# Designing a minibinder for a peptidyl-prolyl cis-trans isomerase

Our target was a peptidyl-prolyl cis-trans isomerase from a candidate division Zixibacteria bacterium.

Target sequence: MNVDCHYTLWLADSTGLVKGDKIDSSHDRPGSFKCQIGVRLILGWSEGMIGMKEGGTRRLLVPWKLGYGERGAGGAIPGKTNLIFEIDFLKAM

Starting binder: MYKLFREYYEKMSEEDKKEVREFMKRVIKHYLGEVEADPFEELIELLKELAKLGIVVAPVGYGYGPPPPSLLQ

Structure prediction before any mutation:
Amino acid sequence: MNVDCHYTLWLADSTGLVKGDKIDSSHDRPGSFKCQIGVRLILGWSEGMIGMKEGGTRRLLVPWKLGYGERGAGGAIPGKTNLIFEIDFLKAM
Amino acid sequence: MYKLFREYYEKMSEEDKKEVREFMKRVIKHYLGEVEADPFEELIELLKELAKLGIVVAPVGYGYGPPPPSLLQ
Repeated sequence: MNVDCHYTLWLADSTGLVKGDKIDSSHDRPGSFKCQIGVRLILGWSEGMIGMKEGGTRRLLVPWKLGYGERGAGGAIPGKTNLIFEIDFLKAM
Repeated sequence: MYKLFREYYEKMSEEDKKEVREFMKRVIKHYLGEVEADPFEELIELLKELAKLGIVVAPVGYGYGPPPPSLLQ
């Protein structure tokens, strides 16, 4: 299923519950984020989008050991850092 | 729900599994209040209740890239 959505990604604190720095967001770019559920998405997004309704929002809480681990990702995500995504489901296409 | 999360969890060391369960408990306590659950499958059932409220504990995952390229910058 193809979907149209927006997302925002924050670094989270050591509890995983409190948003820290925002490091990426589709809202900061023209248009929305278009993707296909189950294809070329991180697993947490695919599971997080199951059962969503148009206009719905989900918060994905990612413990760092299930995220990017001790290595982190590029220069944007430090090692041993929890993550928070928020995903807005705009419509099915 | 949570099938892929379970698969990832089951491959972790016992030490890492314990840390993941503690994370799950923190999330559950924050949104649902005190709970007396510890085994992974009991915590999963409570997380399924949270998913109905829009709160999901999730892995980034193995085998898929980040959704947008900018996640790797």

Every structure and binding outcome here was computed rather than measured.

## Trial 1: E19R/S70G/Q73F

With E19R/S70G/Q73F swapped in, the binder ended up far weaker in the prediction. No reliable bound arrangement emerged. The binder's helical E19 had formed a salt bridge with target K65, so charge repulsion from arginine was a plausible cause, though the two tail swaps could also have contributed.

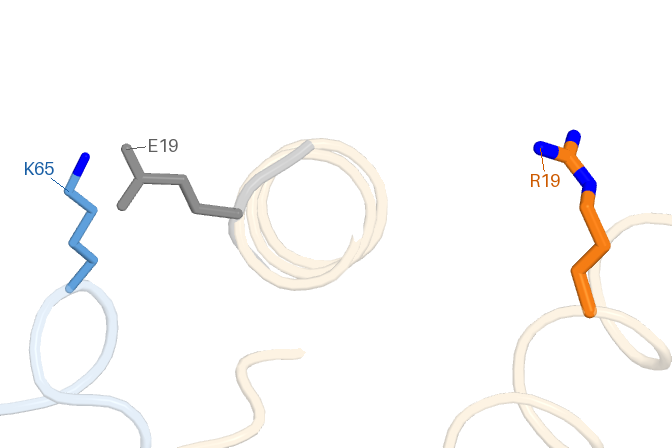
E19R beside target K65, overlaid on the earlier pose, with the old side chain gray, the new one orange and target residues blue. Only one of the repeated predictions is pictured each time, with dashes for its possible hydrogen bonds; the description keeps to bonds found in a majority of the models.

## Trial 2: M12L/V60Q

For M12L/V60Q, the predicted call was no real difference. The binder's L12 kept target L66 but let go of K65. In the loop after the binder's strand, Q60 traded target I42, L43 and G67 for F85, while retaining Y68 and a backbone hydrogen bond to L66. The exchanges may have balanced out.

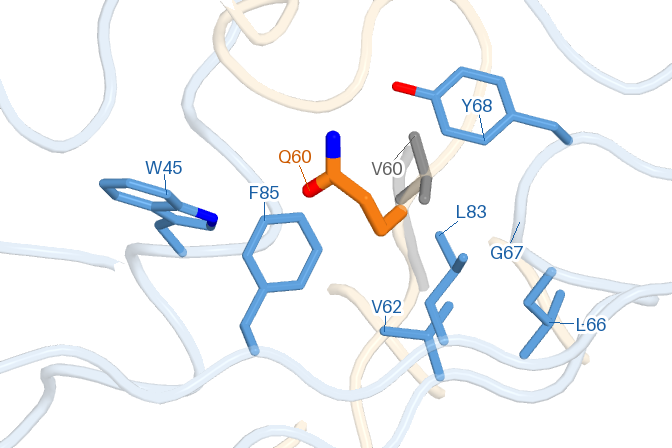
V60Q among target W45, V62, Y68 and F85.

## Trial 3: V20T/Y64I/L71Y

Under V20T/Y64I/L71Y, the target was predicted to be held about equally tightly. The binder's helical position 20 lost target L66, loop position 64 left target R40, and Y71 found no lasting partner. Those contacts were apparently dispensable here.

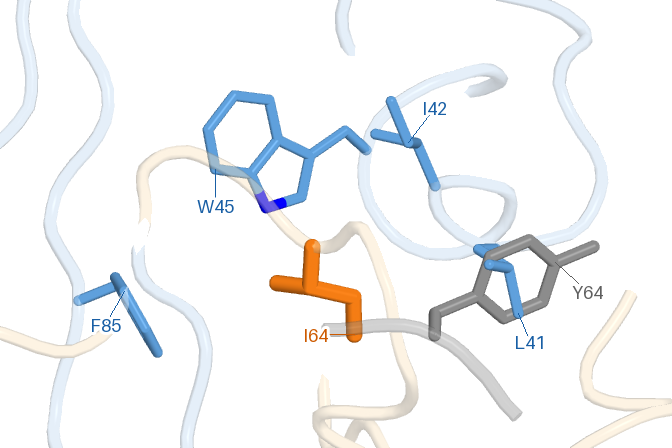
Y64I near target L41 and I42, with the old binder overlaid on the new pose.

## Trial 4: Y2M/V56M

Y2M/V56M had a roughly neutral influence on predicted binding. Binder position 2 only grazed target E47, before and after. On the binder's strand, M56 reached target L60 and preserved the backbone hydrogen bonds to R59 and L61. Such strand pairing uses main-chain atoms, which may explain the tolerance.

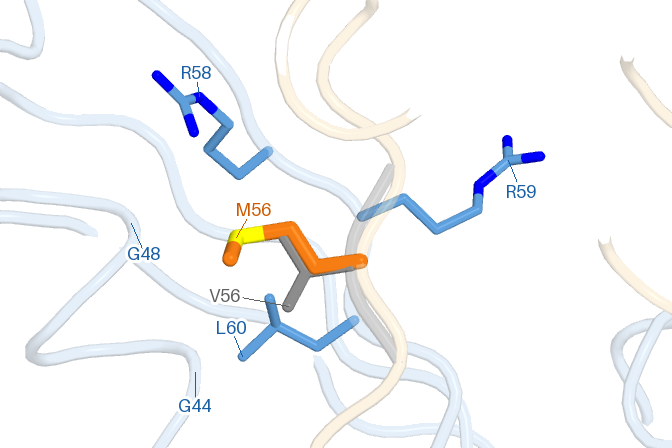
V56M beside target G48, R59 and L60.

## Trial 5: E19K/Q73Y

Introduced into the running best, still the starting design, E19K/Q73Y produced a large loss in predicted binding. Again, the complex could not be placed with confidence. Notice the repetition: a positive charge replaced the binder's acid facing target K65. That strengthened the case for repulsion, but both trials also put an aromatic residue at the binder's tip, so the cause remained unproven.

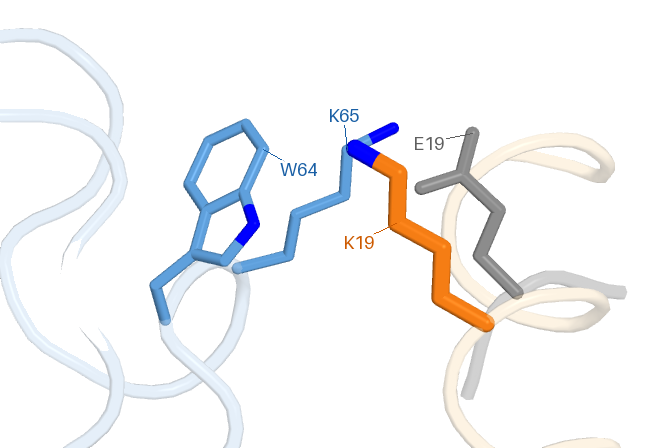
E19K near target W64 and K65, overlaid on the earlier pose.

## Trial 6: F5H/A58E/Y64E

Once F5H/A58E/Y64E went in, we had a weaker predicted binder. Its pose shifted. The binder's H5 lost target L66 and the backbone hydrogen bond to E47, while E64 lost target R40. On the strand, E58 hydrogen-bonded to the backbone of target G44 but lay against I42, L43, V62 and L66. Burying a charge among those greasy side chains was probably costly.

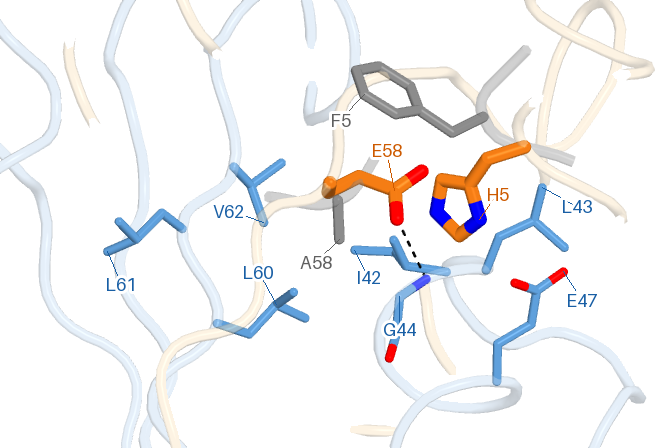
A58E and F5H with target I42, L43, G44, E47 and V62.

## Trial 7: L4Y/Y62R/L72E

For L4Y/Y62R/L72E, the computed verdict was essentially a tie. In the binder's first helix, Y4 kept target L43 and the backbone hydrogen bond to E47, adding some packing there. Binder loop positions 62 and 72 had little contact either way, so there was probably little to lose.

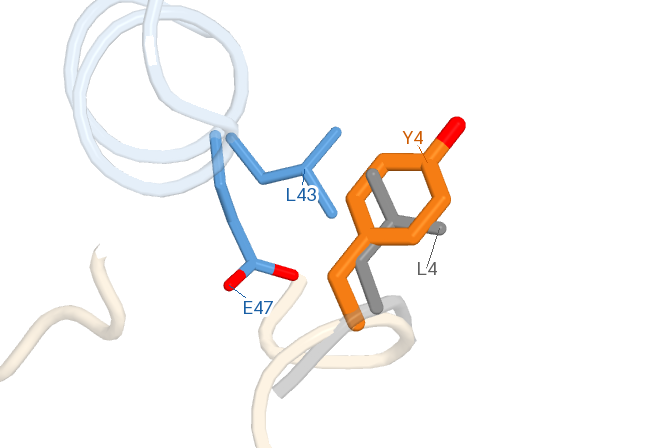
L4Y beside target L43 and E47.

## Trial 8: Y8F/V60T

With Y8F/V60T, the modelled grip on the target stayed about as tight. The binder's helical F8, now without a hydroxyl, touched target L43 as well as L66. Binder T60, similar in size to valine, gained target V62 but lost Y68 and a backbone hydrogen bond to L43. Gains and losses may have cancelled.

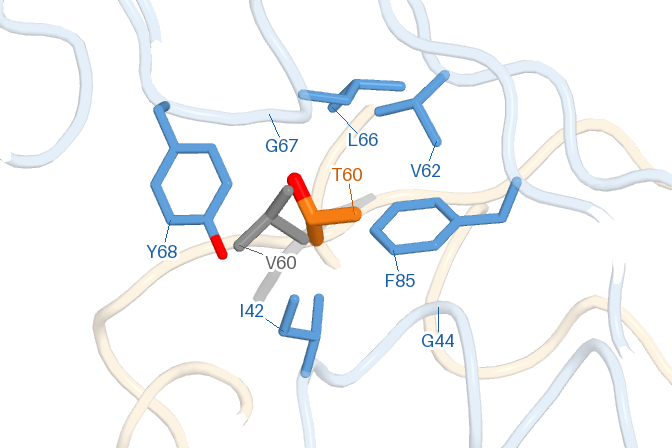
V60T among target I42, V62, L66 and Y68.

## Trial 9: K3Y/A58S/L72S

K3Y/A58S/L72S left predicted binding essentially unaffected. The binder's Y3 lost its backbone hydrogen bond to target E47, and S72 had no persistent contact. On the strand, S58 stayed paired with target L61 and leaned on L60 instead of G44. Serine was presumably small enough to fit where alanine had.

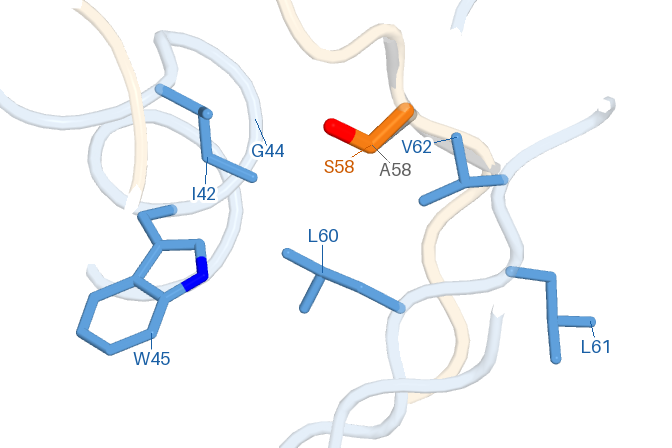
A58S near target G44, L60 and L61.

## Trial 10: V27S/A51N/I55L

Placed in the running best, V27S/A51N/I55L produced a loss in predicted binding. Shrinking the binder's helical V27 to polar serine left it just brushing target L61 and L17. Binder L55 picked up L61, and position 51 still only skimmed target R58. Lost hydrophobic cover at 27 was the likeliest explanation, though it was not tested alone.

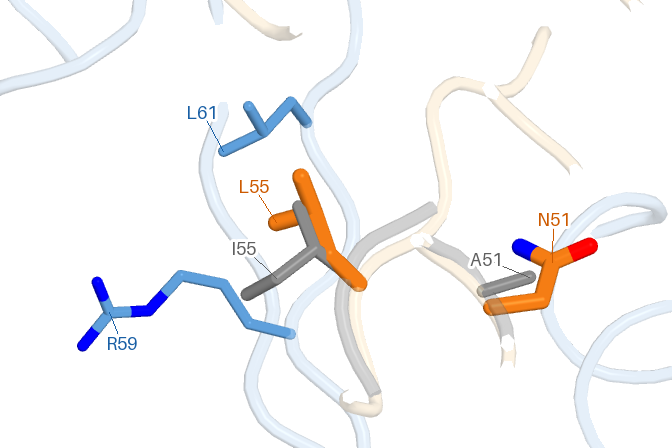
I55L and A51N with target R59 and L61.

## Trial 11: K3S/G54D/V60F

Swapping in K3S/G54D/V60F gave a stronger predicted binder. Its S3 kept the backbone hydrogen bond to target E47. Just before the strand, D54 added a salt bridge to target R58 while staying paired with R59. Binder F60 reached target W45, V62, Y68 and F85, a largely aromatic pocket well suited to a phenyl ring. Either the charge pair or the pocket filling could have driven the gain. All three swaps were carried forward.

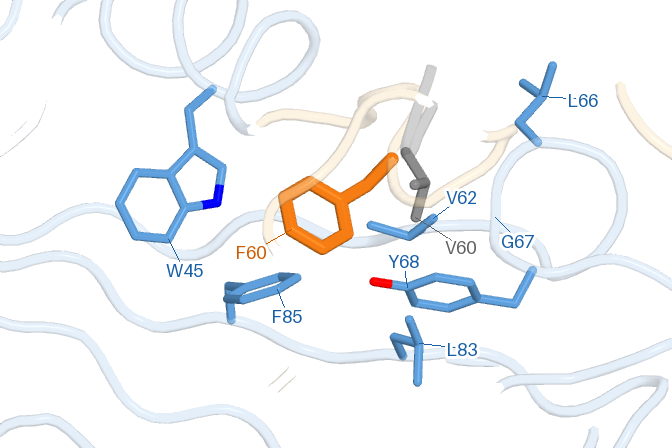
V60F among target W45, V62, Y68 and F85.

## Trial 12: Y8F/P66R

For Y8F/P66R, the predicted call was better. The contacts did not readily explain it: binder F8 lay against target L66 as tyrosine had, and loop residue R66 lost proline's backbone hydrogen bond to target Y68. The loop may have settled differently, since binder P59, F60 and P67 gained target G44, I42 and A73, respectively. Both swaps joined the running best.

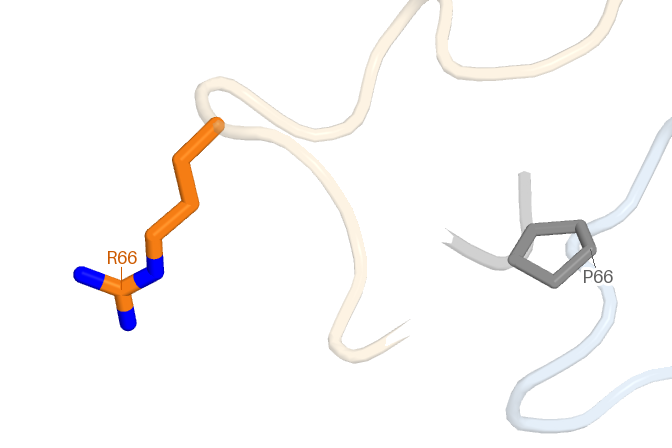
P66R, with the old binder overlaid on the new pose and no target residue close enough to draw.

## Trial 13: D16S/A58Y

With D16S/A58Y, the target was predicted to be held far more weakly. The binder's helical S16 reduced a salt bridge with target K65 to a hydrogen bond. Binder Y58 pressed against the target helix at G44, W45, E47 and G48, while binder F5, P59 and F60 each lost contacts. So more contact at one position was no guarantee: the ring probably crowded a narrow space, on top of the lost charge pair.

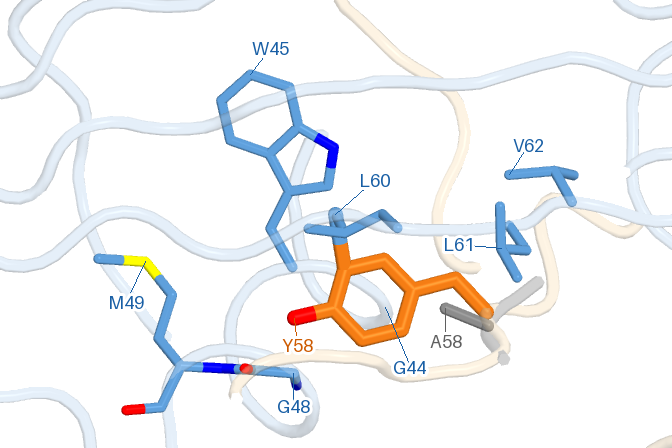
A58Y against target G44, W45, G48 and L60.

## Trial 14: A51I/P67A

A51I/P67A disfavored binding in the model. The binder's helical I51 lost its backbone hydrogen bond to target R58, and loop residue A67 lost target A73, though it hydrogen-bonded to Y68. The pose moved, and binder F60 slipped off target V62. Extra bulk at 51 or a looser loop could have been responsible.

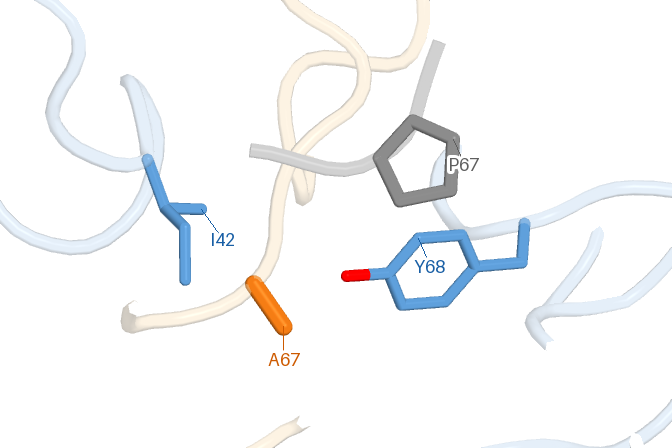
P67A near target I42 and Y68, with the old binder overlaid on the new pose.

## Trial 15: R26K/H30S/V56L

Added to the running best, R26K/H30S/V56L lowered predicted binding. In the binder's second helix, K26 lost arginine's hydrogen bond to the target T15 backbone, while S30 still touched L17. Binder L56 reached target L60, but neighboring A58 lost it. Because methionine had been tolerated at 56, the lost hydrogen bond seemed the better suspect, although leucine's branching might also have mattered.

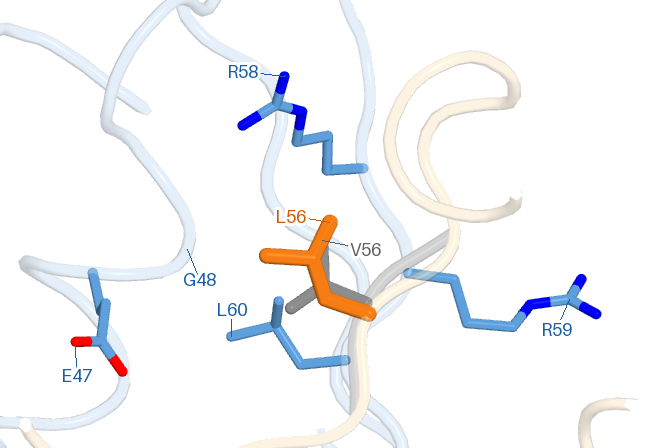
V56L beside target G48, R58 and L60.

## Trial 16: D16R/F23Q/V27L

With D16R/F23Q/V27L swapped in, the binder came out far weaker in the model. The pose shifted, and all three second-helix positions gave something up. Binder R16 lost the salt bridge to target K65, Q23 retained only P63 of the ring's broad footprint, and L27 lost target L61. Charge matching and hydrophobic packing probably suffered together.

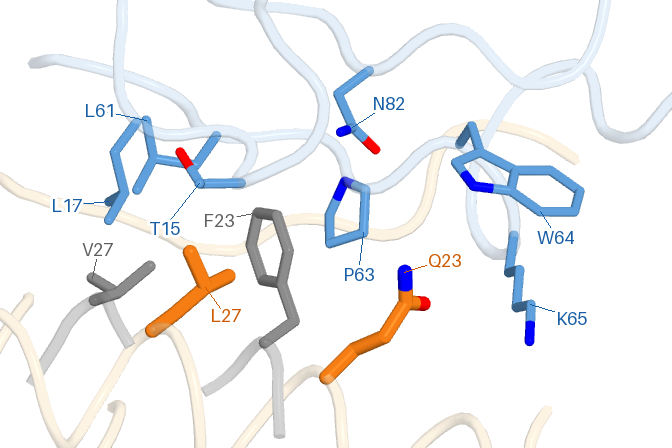
F23Q and V27L with target L17, L61 and P63.

## Trial 17: P59V/F60Y/P67V

For P59V/F60Y/P67V, the computed call was little difference. Binder Y60 occupied much the same pocket, against target W45, V62, Y68 and F85, so either ring appeared acceptable. Binder V59 traded target G44 for L66, and V67 exchanged its packing for a backbone hydrogen bond to target Y68. Neither loop proline seemed indispensable.

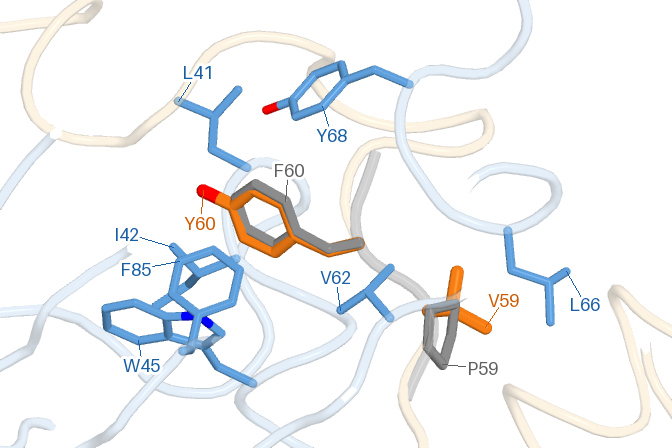
F60Y and P59V with target W45, L66, Y68 and F85.

## What this target wanted from a binder

The overall best came from trial 12 and carried K3S/Y8F/G54D/V60F/P66R. It was predicted to bind far better than the start, with a confidently modelled interface.

Final binder: MYSLFREFYEKMSEEDKKEVREFMKRVIKHYLGEVEADPFEELIELLKELAKLDIVVAPFGYGYGRPPPSLLQ

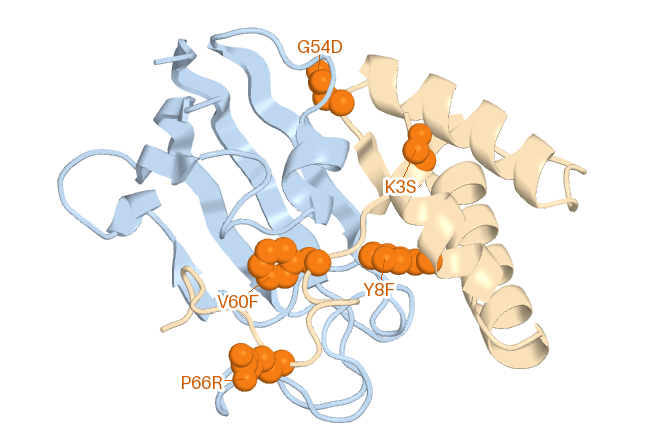
The whole final complex, with the target pale blue, the binder pale orange and side chains that differ from the start as orange spheres.

Since swaps always came in groups, our lessons about single positions were inferences. The predictions favored a binder strand, around positions 54 to 58, paired with the backbone of target R59 and L61. They favored an acid at binder 54 facing target R58, a small residue at 58, and an aromatic ring at 60 in the pocket by target Y68 and F85.

Along the binder's helices, they favored acids at 16 and 19 facing target K65, arginine at 26 reaching the T15 backbone, and hydrophobic F23 and V27 covering target L61. The first helix offered backbone hydrogen bonds to target E47 and laid F5 and F8 against target L66.

What the predictions argued against was positive charge opposite target K65, bulk or charge at binder 58, and polar replacements at binder 23 and 27.